The target was a polyketide cyclase from Ilumatobacter.

Target sequence: MGIASEHLVRFAASRAEVWAALTRTDRYRSWWPWLRDFDGRGFDEGERWQCAVRPPLPYTLRFAITLTEVVTHEFVGARLDGDIVGHAQLGLHDAEHGCVLELVSDLHAAGGVAGFVGRYIPPLARFGHDWVIENGAQQFRAAELAPSAGDQVPE

Starting minibinder: SEEEIKRILAQYPQRLYGISEEELAREAAEFLRRYGGGEARELLKRIIESESGEELLRRFAAFVEKYRLSEKEVKLAFHFVLMKKSEYEEANN

Predicted structure:
Amino acid sequence: MGIASEHLVRFAASRAEVWAALTRTDRYRSWWPWLRDFDGRGFDEGERWQCAVRPPLPYTLRFAITLTEVVTHEFVGARLDGDIVGHAQLGLHDAEHGCVLELVSDLHAAGGVAGFVGRYIPPLARFGHDWVIENGAQQFRAAELAPSAGDQVPE
Amino acid sequence: SEEEIKRILAQYPQRLYGISEEELAREAAEFLRRYGGGEARELLKRIIESESGEELLRRFAAFVEKYRLSEKEVKLAFHFVLMKKSEYEEANN
């Protein structure tokens, strides 16, 4: 029924660089083709983002993300409601050669088609969740933090 | 066709399933052995021919329950269904 998860993503960039990229909510739809609708205008505590997400599953998930806590360069706490209900948090931690992004969540699908999948085909719900996180992290890194893009602007 | 299906199943999802290419190929071959013929194949065909996402999911859930699919089998079976559903829709548009 619910999915508790923890994902760690390593970056060669500093916490400040990763944070700066994450605040570019205007770029989210270009990074993530599976993000079919998104109205977030900022990355501050209290922001509420309306989202429509289409994982490789035959239905669209519509939910809101409310940023409940934001500590610059360190932490974001969020509450989700809609087709997906629960909590998520994102932490940035220094590492020897960059930083590590930690994404922890406890989410469940609430009713409708999403609820049916979560109840009767739990591995499929987990697949969709993991696909979004893992694919999303790689797309983000490729779009904003790729070394070749940074290497093409010599001083 | 069976060899092509096996190749297709092995080609795309290994990163998303968190297993090696060798293990994915082994799992795909076993899946085809168990479900690629007989009644199972006919039920998979009906899932593929579903007219809506909800119908597809209901039929898929029944398949999962009937054969008591493991978590890995559910992921492989659904990947197969999605690929074949795309082929079916292209052929019937």
């Amino acid at each position: 029924m619910g999915i508790a998860s923890e994902h760690l993503v390593r970056f060669a960039a500093s916490r400040a660089e990763v944070w700066a990229a994450l605040t570019r909510t205007d770029r989210y739809r270009s990074w993530w083709p599976w993000l079919r609708d998104f109205d977030g205008r900022g990355f501050d505590e209290g922001e509420r983002w309306q989202c429509a997400v289409r994982p490789p599953l035959p239905y669209t998930l519509r939910f809101a993300i409310t940023l409940t806590e934001v500590v610059t360069h360190e932490f974001v706490g969020a509450r989700l409601d809609g087709d997906i209900v629960g909590h998520a948090q994102l932490g940035l931690h220094d590492a020897e050669h960059g930083c590590v992004l930690e994404l922890v969540s406890d989410l469940h699908a609430a009713g409708g088609v999403a609820g049916f999948v979560g109840r009767y085909i739990p591995p499929l719900a987990r697949f969709g969740h993991d696909w979004v996180i893992e694919n999303g992290a790689q797309q983000f890194r490729a779009a904003e933090l790729a070394p070749s893009a940074g290497d093409q602007v010599p001083e | 066709s069976e060899e092509e299906i096996k190749r297709i199943l092995a080609q795309y999802p290994q990163r998303l399933y968190g297993i090696s290419e060798e293990e994915l190929a082994r799992e795909a071959a076993e899946f085809l052995r168990r479900y690629g013929g007989g009644e199972a194949r006919e039920l998979l065909k009906r899932i593929i021919e579903s007219e809506s996402g909800e119908e597809l999911l209901r039929r898929f859930a029944a398949f999962v329950e009937k054969y008591r699919l493991s978590e890995k089998e559910v992921k492989l079976a659904f990947h197969f269904v999605l690929m074949k559903k795309s082929e079916y829709e292209e052929a019937n548009n």

All structures and binding changes here came from computational modelling, not from measurement.

The first variant combined L57W and F60W in binder helix 4, where L57 lay against target P58, Y59 and V117, and F60 against target I121. Predicted affinity decreased sharply. No reliable bound arrangement emerged, perhaps because there was too little room for one or both tryptophans.

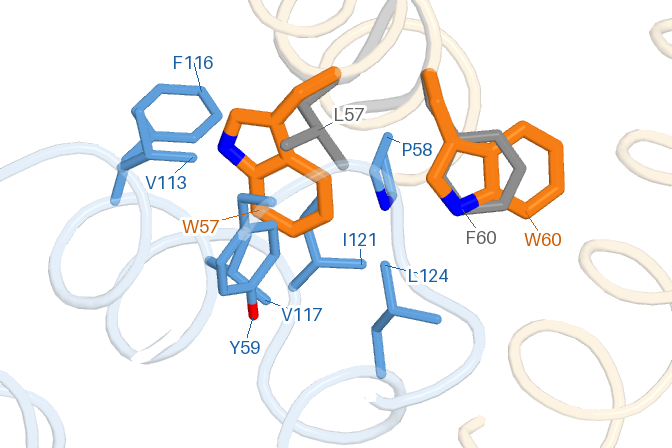
L57W and F60W overlaid on the starting pose, with old side chains gray, new ones orange and target residues, including P58, Y59, V117 and I121, blue. Here and below, any dashes link polar atoms that lie close in one sampled model; the text goes by what most predictions agree on, which may be fewer bonds.

In helix 5, V74D replaced a valine resting on target P123. It was predicted to be very harmful. The binder could not be placed with confidence, plausibly because a carboxylate is costly to bury against a nonpolar surface.

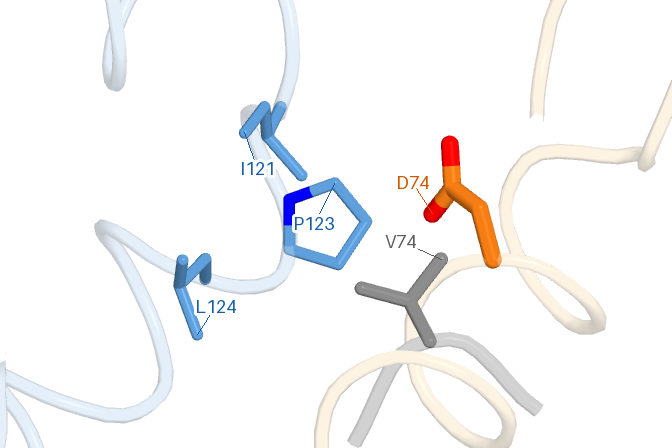
V74D overlaid on the starting pose, near target I121, P123 and L124.

E3L and K6A changed helix 1 residues that had no steady contact with the target. The pair was predicted to boost binding and became the baseline. Neither new residue engaged the target, although binder F60 gained packing on target L124. Any benefit was probably indirect, perhaps through a steadier helix.

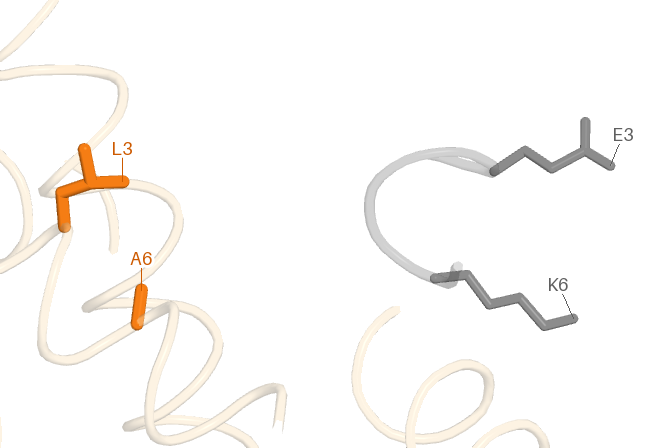
E3L and K6A, with the old binder overlaid on the new pose and no target residue near enough to draw.

Next came V74T and K84W. Binder V74 touched target P123 and L124 in this baseline, while K84 made no lasting contact. Predicted affinity decreased. Threonine kept only P123, tryptophan found no partner, and binder K75 picked up P123. A hydroxyl may have suited this nonpolar patch poorly, though the substitutions were not separated.

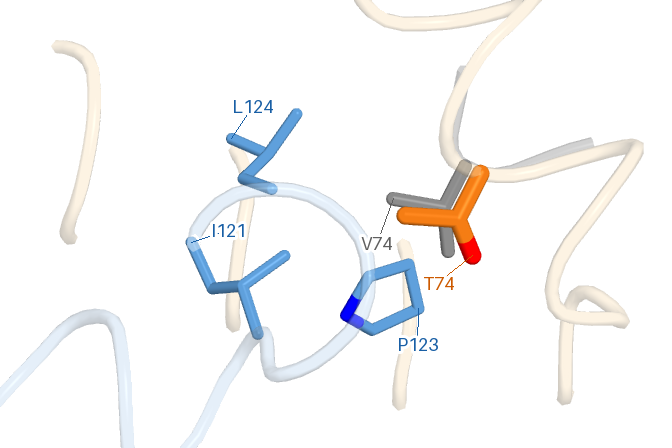
V74T beside target I121, P123 and L124.

G53P and E71D altered a glycine that grazed target P58 and a glutamate lying on target P123. Together they were predicted to be helpful, and both were kept. The proline packed against P58, and the aspartate stayed on P123. Proline could have added nonpolar surface and stiffened helix 4, but the shorter acid may also have contributed.

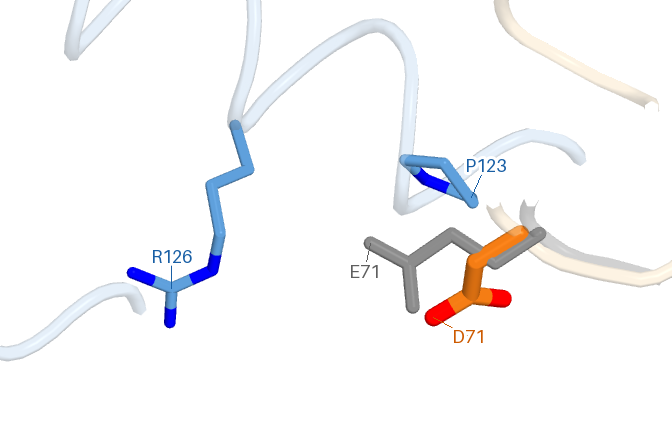
E71D with target P123 and R126.

Binder K75, by now only brushing target P123, was changed by K75V. Predicted affinity increased, making this the baseline. Valine had no steady target contact, but binder I8 and Y12 gained packing on target F127, and Y12 hydrogen-bonded to target D130, while binder F78 left target L57. Removing the long, charged lysine may have let helix 1 settle closer.

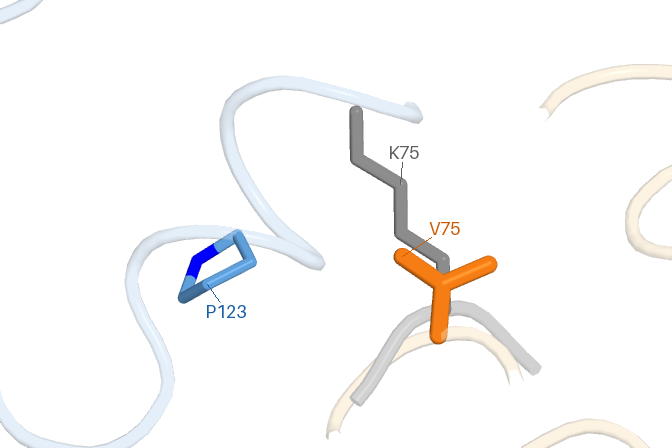
K75V near target P123.

Y12K and F78V replaced two aromatics: the tyrosine on target F127 and D130, and a phenylalanine on target P58 and L124. This variant was predicted to diminish binding. The lysine lost the tyrosine's contacts, the valine kept only L124, and the binder shifted, with its L16 meeting F127 as I8 left. Either ring, or both, may have helped hold the orientation.

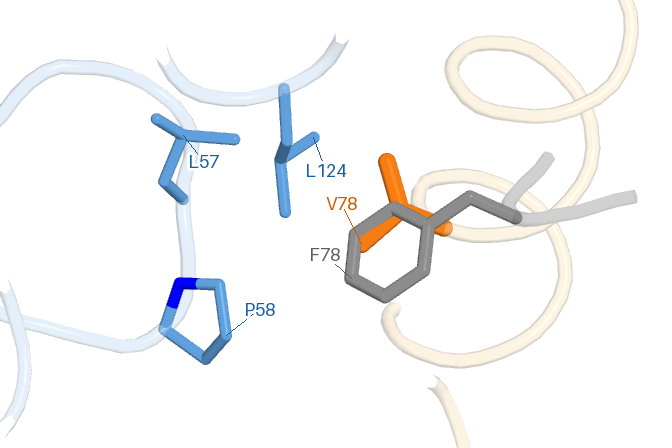
F78V with target L57, P58 and L124.

D71M exchanged the aspartate on target P123 for methionine. The decrease in predicted affinity was large, and no dependable pose remained. A short or acidic side chain seemed preferable here, possibly because target R126, which had formed a salt bridge with the original glutamate, lay nearby.

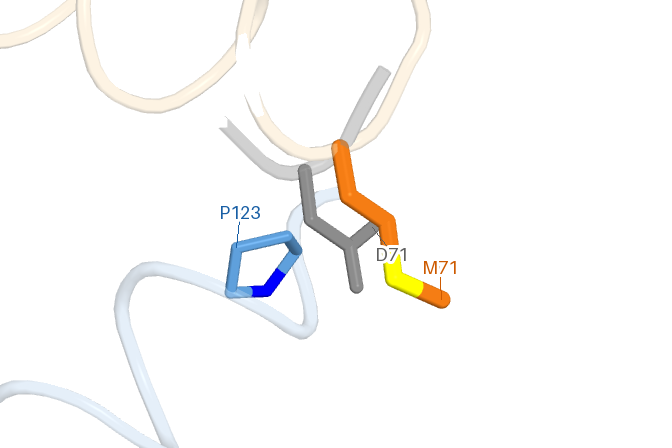
D71M overlaid on the baseline pose beside target P123.

In helix 4, R58K was paired with A61V. Both original residues lay against target F116, and the alanine also met target I121. The combination was predicted to be severely harmful. With no convincing complex to inspect, one possible explanation was that branched valine crowded a site sized for alanine, though losing arginine could also have mattered.

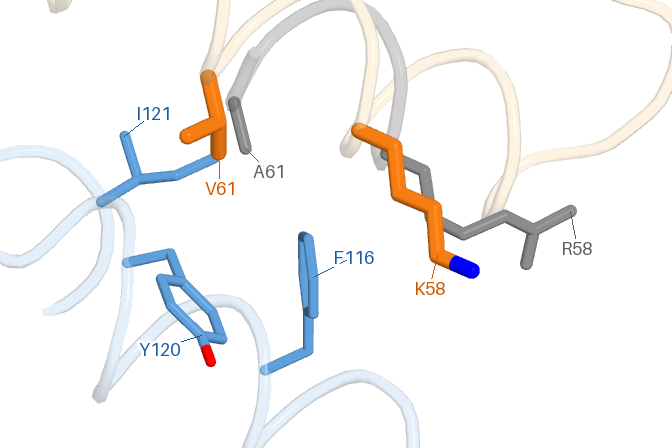
A61V and R58K facing target F116, Y120 and I121.

I5Y and D71S changed an isoleucine on the target's P56, L57 and P58 loop and the aspartate on target P123. Predicted affinity decreased. Tyrosine lay further along, on target R54, P55 and P56, while serine kept P123. Binder I8 lost target P56 and F127, and binder Y12 lost its hydrogen bond, suggesting that the larger ring displaced helix 1. Removing the acid may have added to the cost.

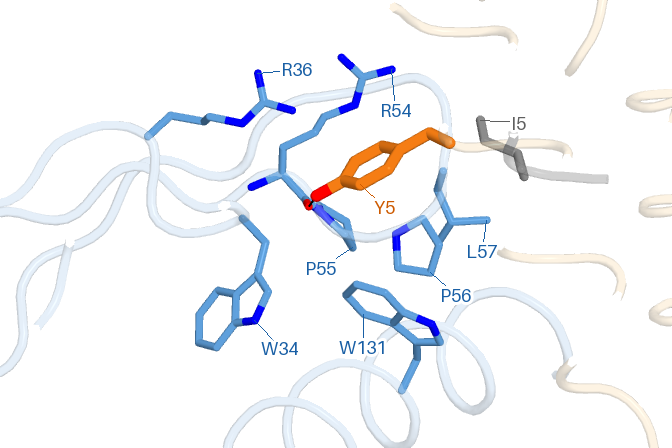
I5Y among target residues including R54, P55, P56 and L57.

V75L lengthened a binder valine that had no steady hold on the target. It was predicted to be helpful and was carried forward. Leucine reached target P123, and target P58 gained contact with binder P53 while losing binder L57 and F78. The extra reach probably supplied nonpolar packing without restoring lysine's charge.

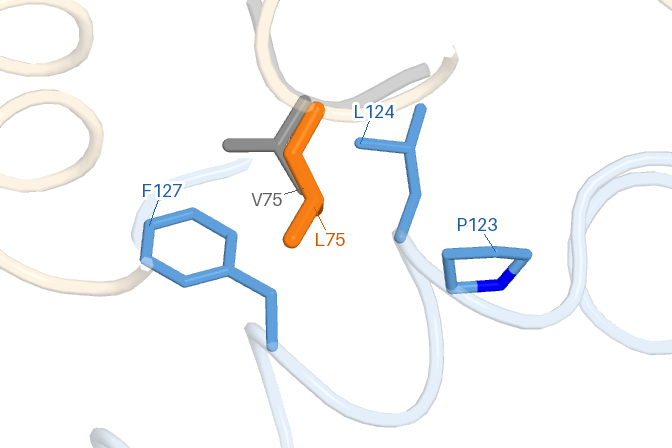
V75L with target P123, L124 and F127.

Another variant joined I8W with A61V. The isoleucine sat among target P56, F127 and W131, and the alanine against target F116 and I121. The pair was predicted to diminish binding greatly, and no trustworthy pose was found. Both variants containing A61V had now fared alike, which cast suspicion on valine, although tryptophan could have overfilled its own site.

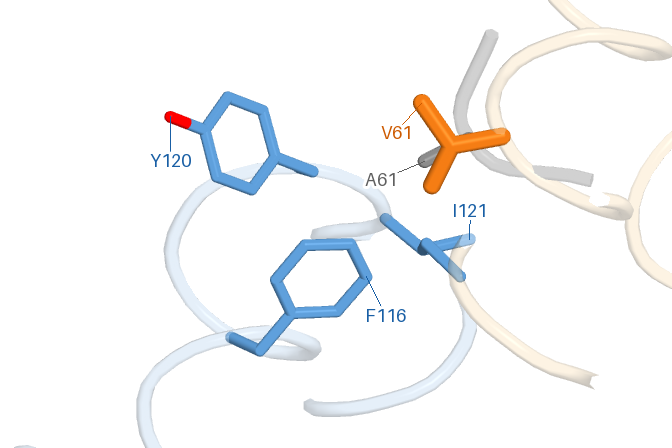
A61V near target F116, Y120 and I121.

R15W and R58A removed two binder arginines, the first salt-bridged to target E134 and the second lying on target F116. Predicted affinity decreased steeply. Tryptophan packed on target W131 in place of the salt bridge, alanine scarcely reached F116, and binder Y12 let go of target D130. New nonpolar contacts elsewhere apparently could not repay these losses.

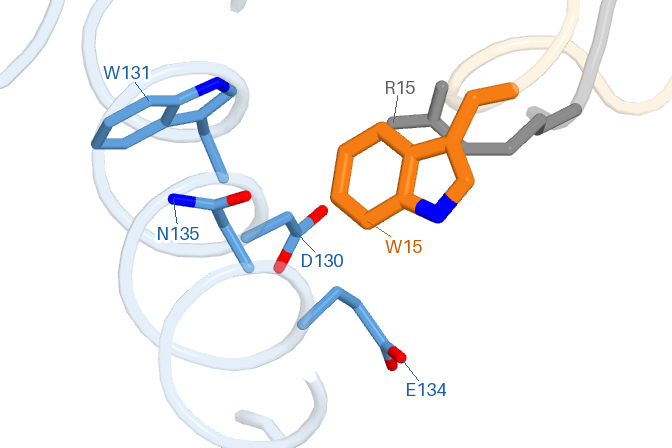
R15W with target D130, W131, E134 and N135.

R58L and D71I put hydrophobic residues where arginine met target F116 and aspartate met target P123. They were predicted to be very harmful. Both contacts survived, though binder R15 lost its salt bridge to target E134. The contacts alone did not explain so large an effect, but the lost charges may have mattered.

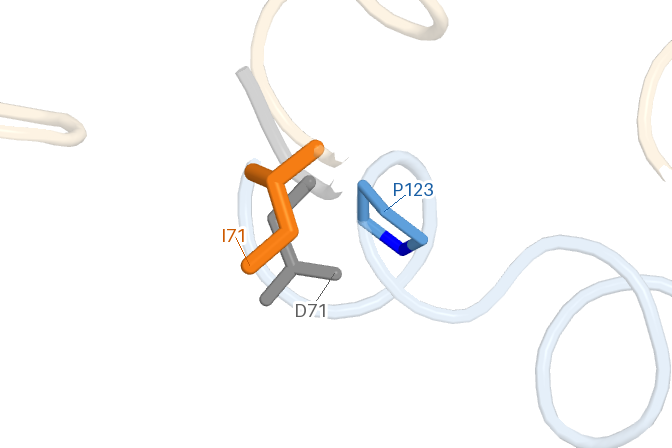
D71I beside target P123.

With Y12T and L75I, the changes fell on the tyrosine engaging target F127 and D130 and the leucine on target P123. These were predicted to diminish binding. Threonine only skimmed F127, isoleucine moved to target L124 and F127, and binder R15 lost its salt bridge. Threonine was probably too short to stand in for tyrosine, though isoleucine's share remained unknown.

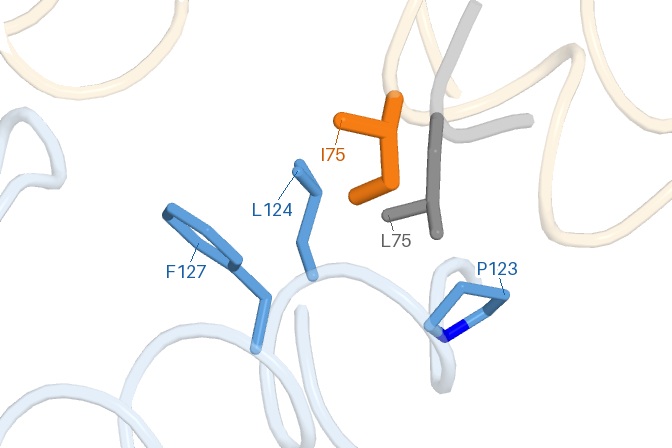
L75I with target P123, L124 and F127.

V74L enlarged the binder valine on target P123. A large decrease in predicted affinity followed. Leucine touched target I121, P123 and L124, while binder P53 came off target P58. Despite its wider contact, leucine may have wedged the surfaces apart.

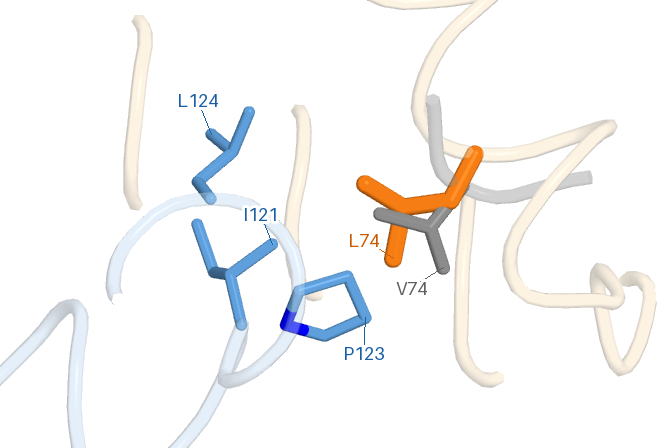
V74L against target I121, P123 and L124.

I8V and V74I trimmed the isoleucine among target P56, F127 and W131 and extended the valine on target P123. The pair was predicted to be harmless but brought no clear gain, so the baseline stood. Binder V8 kept the aromatic partners but lost P56, and I74 stayed on P123. Isoleucine may have been tolerated where leucine was not because it shares valine's branching near the backbone.

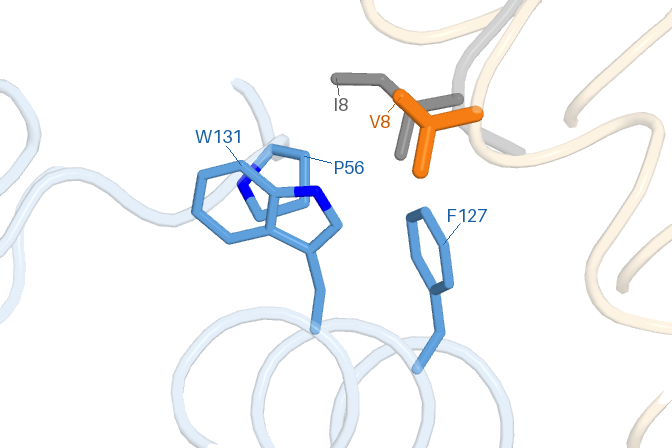
I8V with target P56, F127 and W131.

The best design overall carried E3L, K6A, G53P, E71D and K75L, the last reached by way of valine. Its predicted affinity had increased greatly over the start, and its interface was modelled with confidence.

Final sequence: SELEIARILAQYPQRLYGISEEELAREAAEFLRRYGGGEARELLKRIIESESPEELLRRFAAFVEKYRLSDKEVLLAFHFVLMKKSEYEEANN

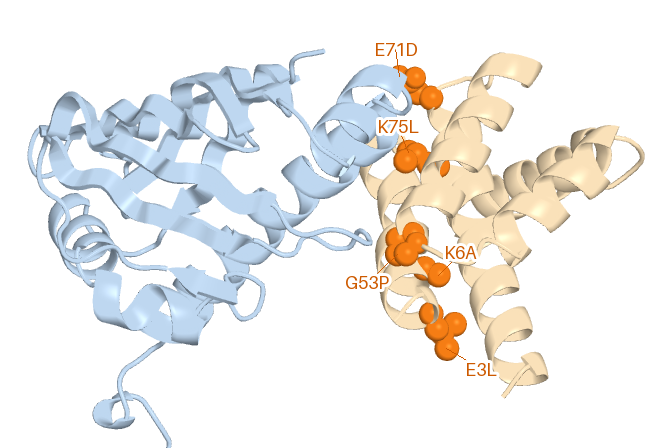
The final complex, with the target pale blue, the binder pale orange and side chains that differ from the start as orange spheres.

The predictions favored a binder that covered this largely nonpolar site with closely fitted side chains and a few polar partners. On helix 1, that meant aliphatic I5 and I8 against the target's P56 region, I8 and L9 on target F127, Y12 spanning target F127 and D130, and a positive R15 opposite target E134. On helix 4, binder P53, L57 and F60 covered target P58, Y59, V117 and I121, with R58 and a small A61 against target F116. These preferences rested on modelled contacts and paired substitutions, so individual roles remained uncertain.

The clearest evidence came from helix 5, around target P123. There the predictions favored an acid at binder position 71, valine or isoleucine at 74, and leucine over valine or lysine at 75, with F78 alongside on target L124. They disfavored hydrophobic residues at 71, aspartate or leucine at 74, and variants that added bulk at 5, 8, 57, 60 or 61 or gave up Y12, R15, R58 or F78.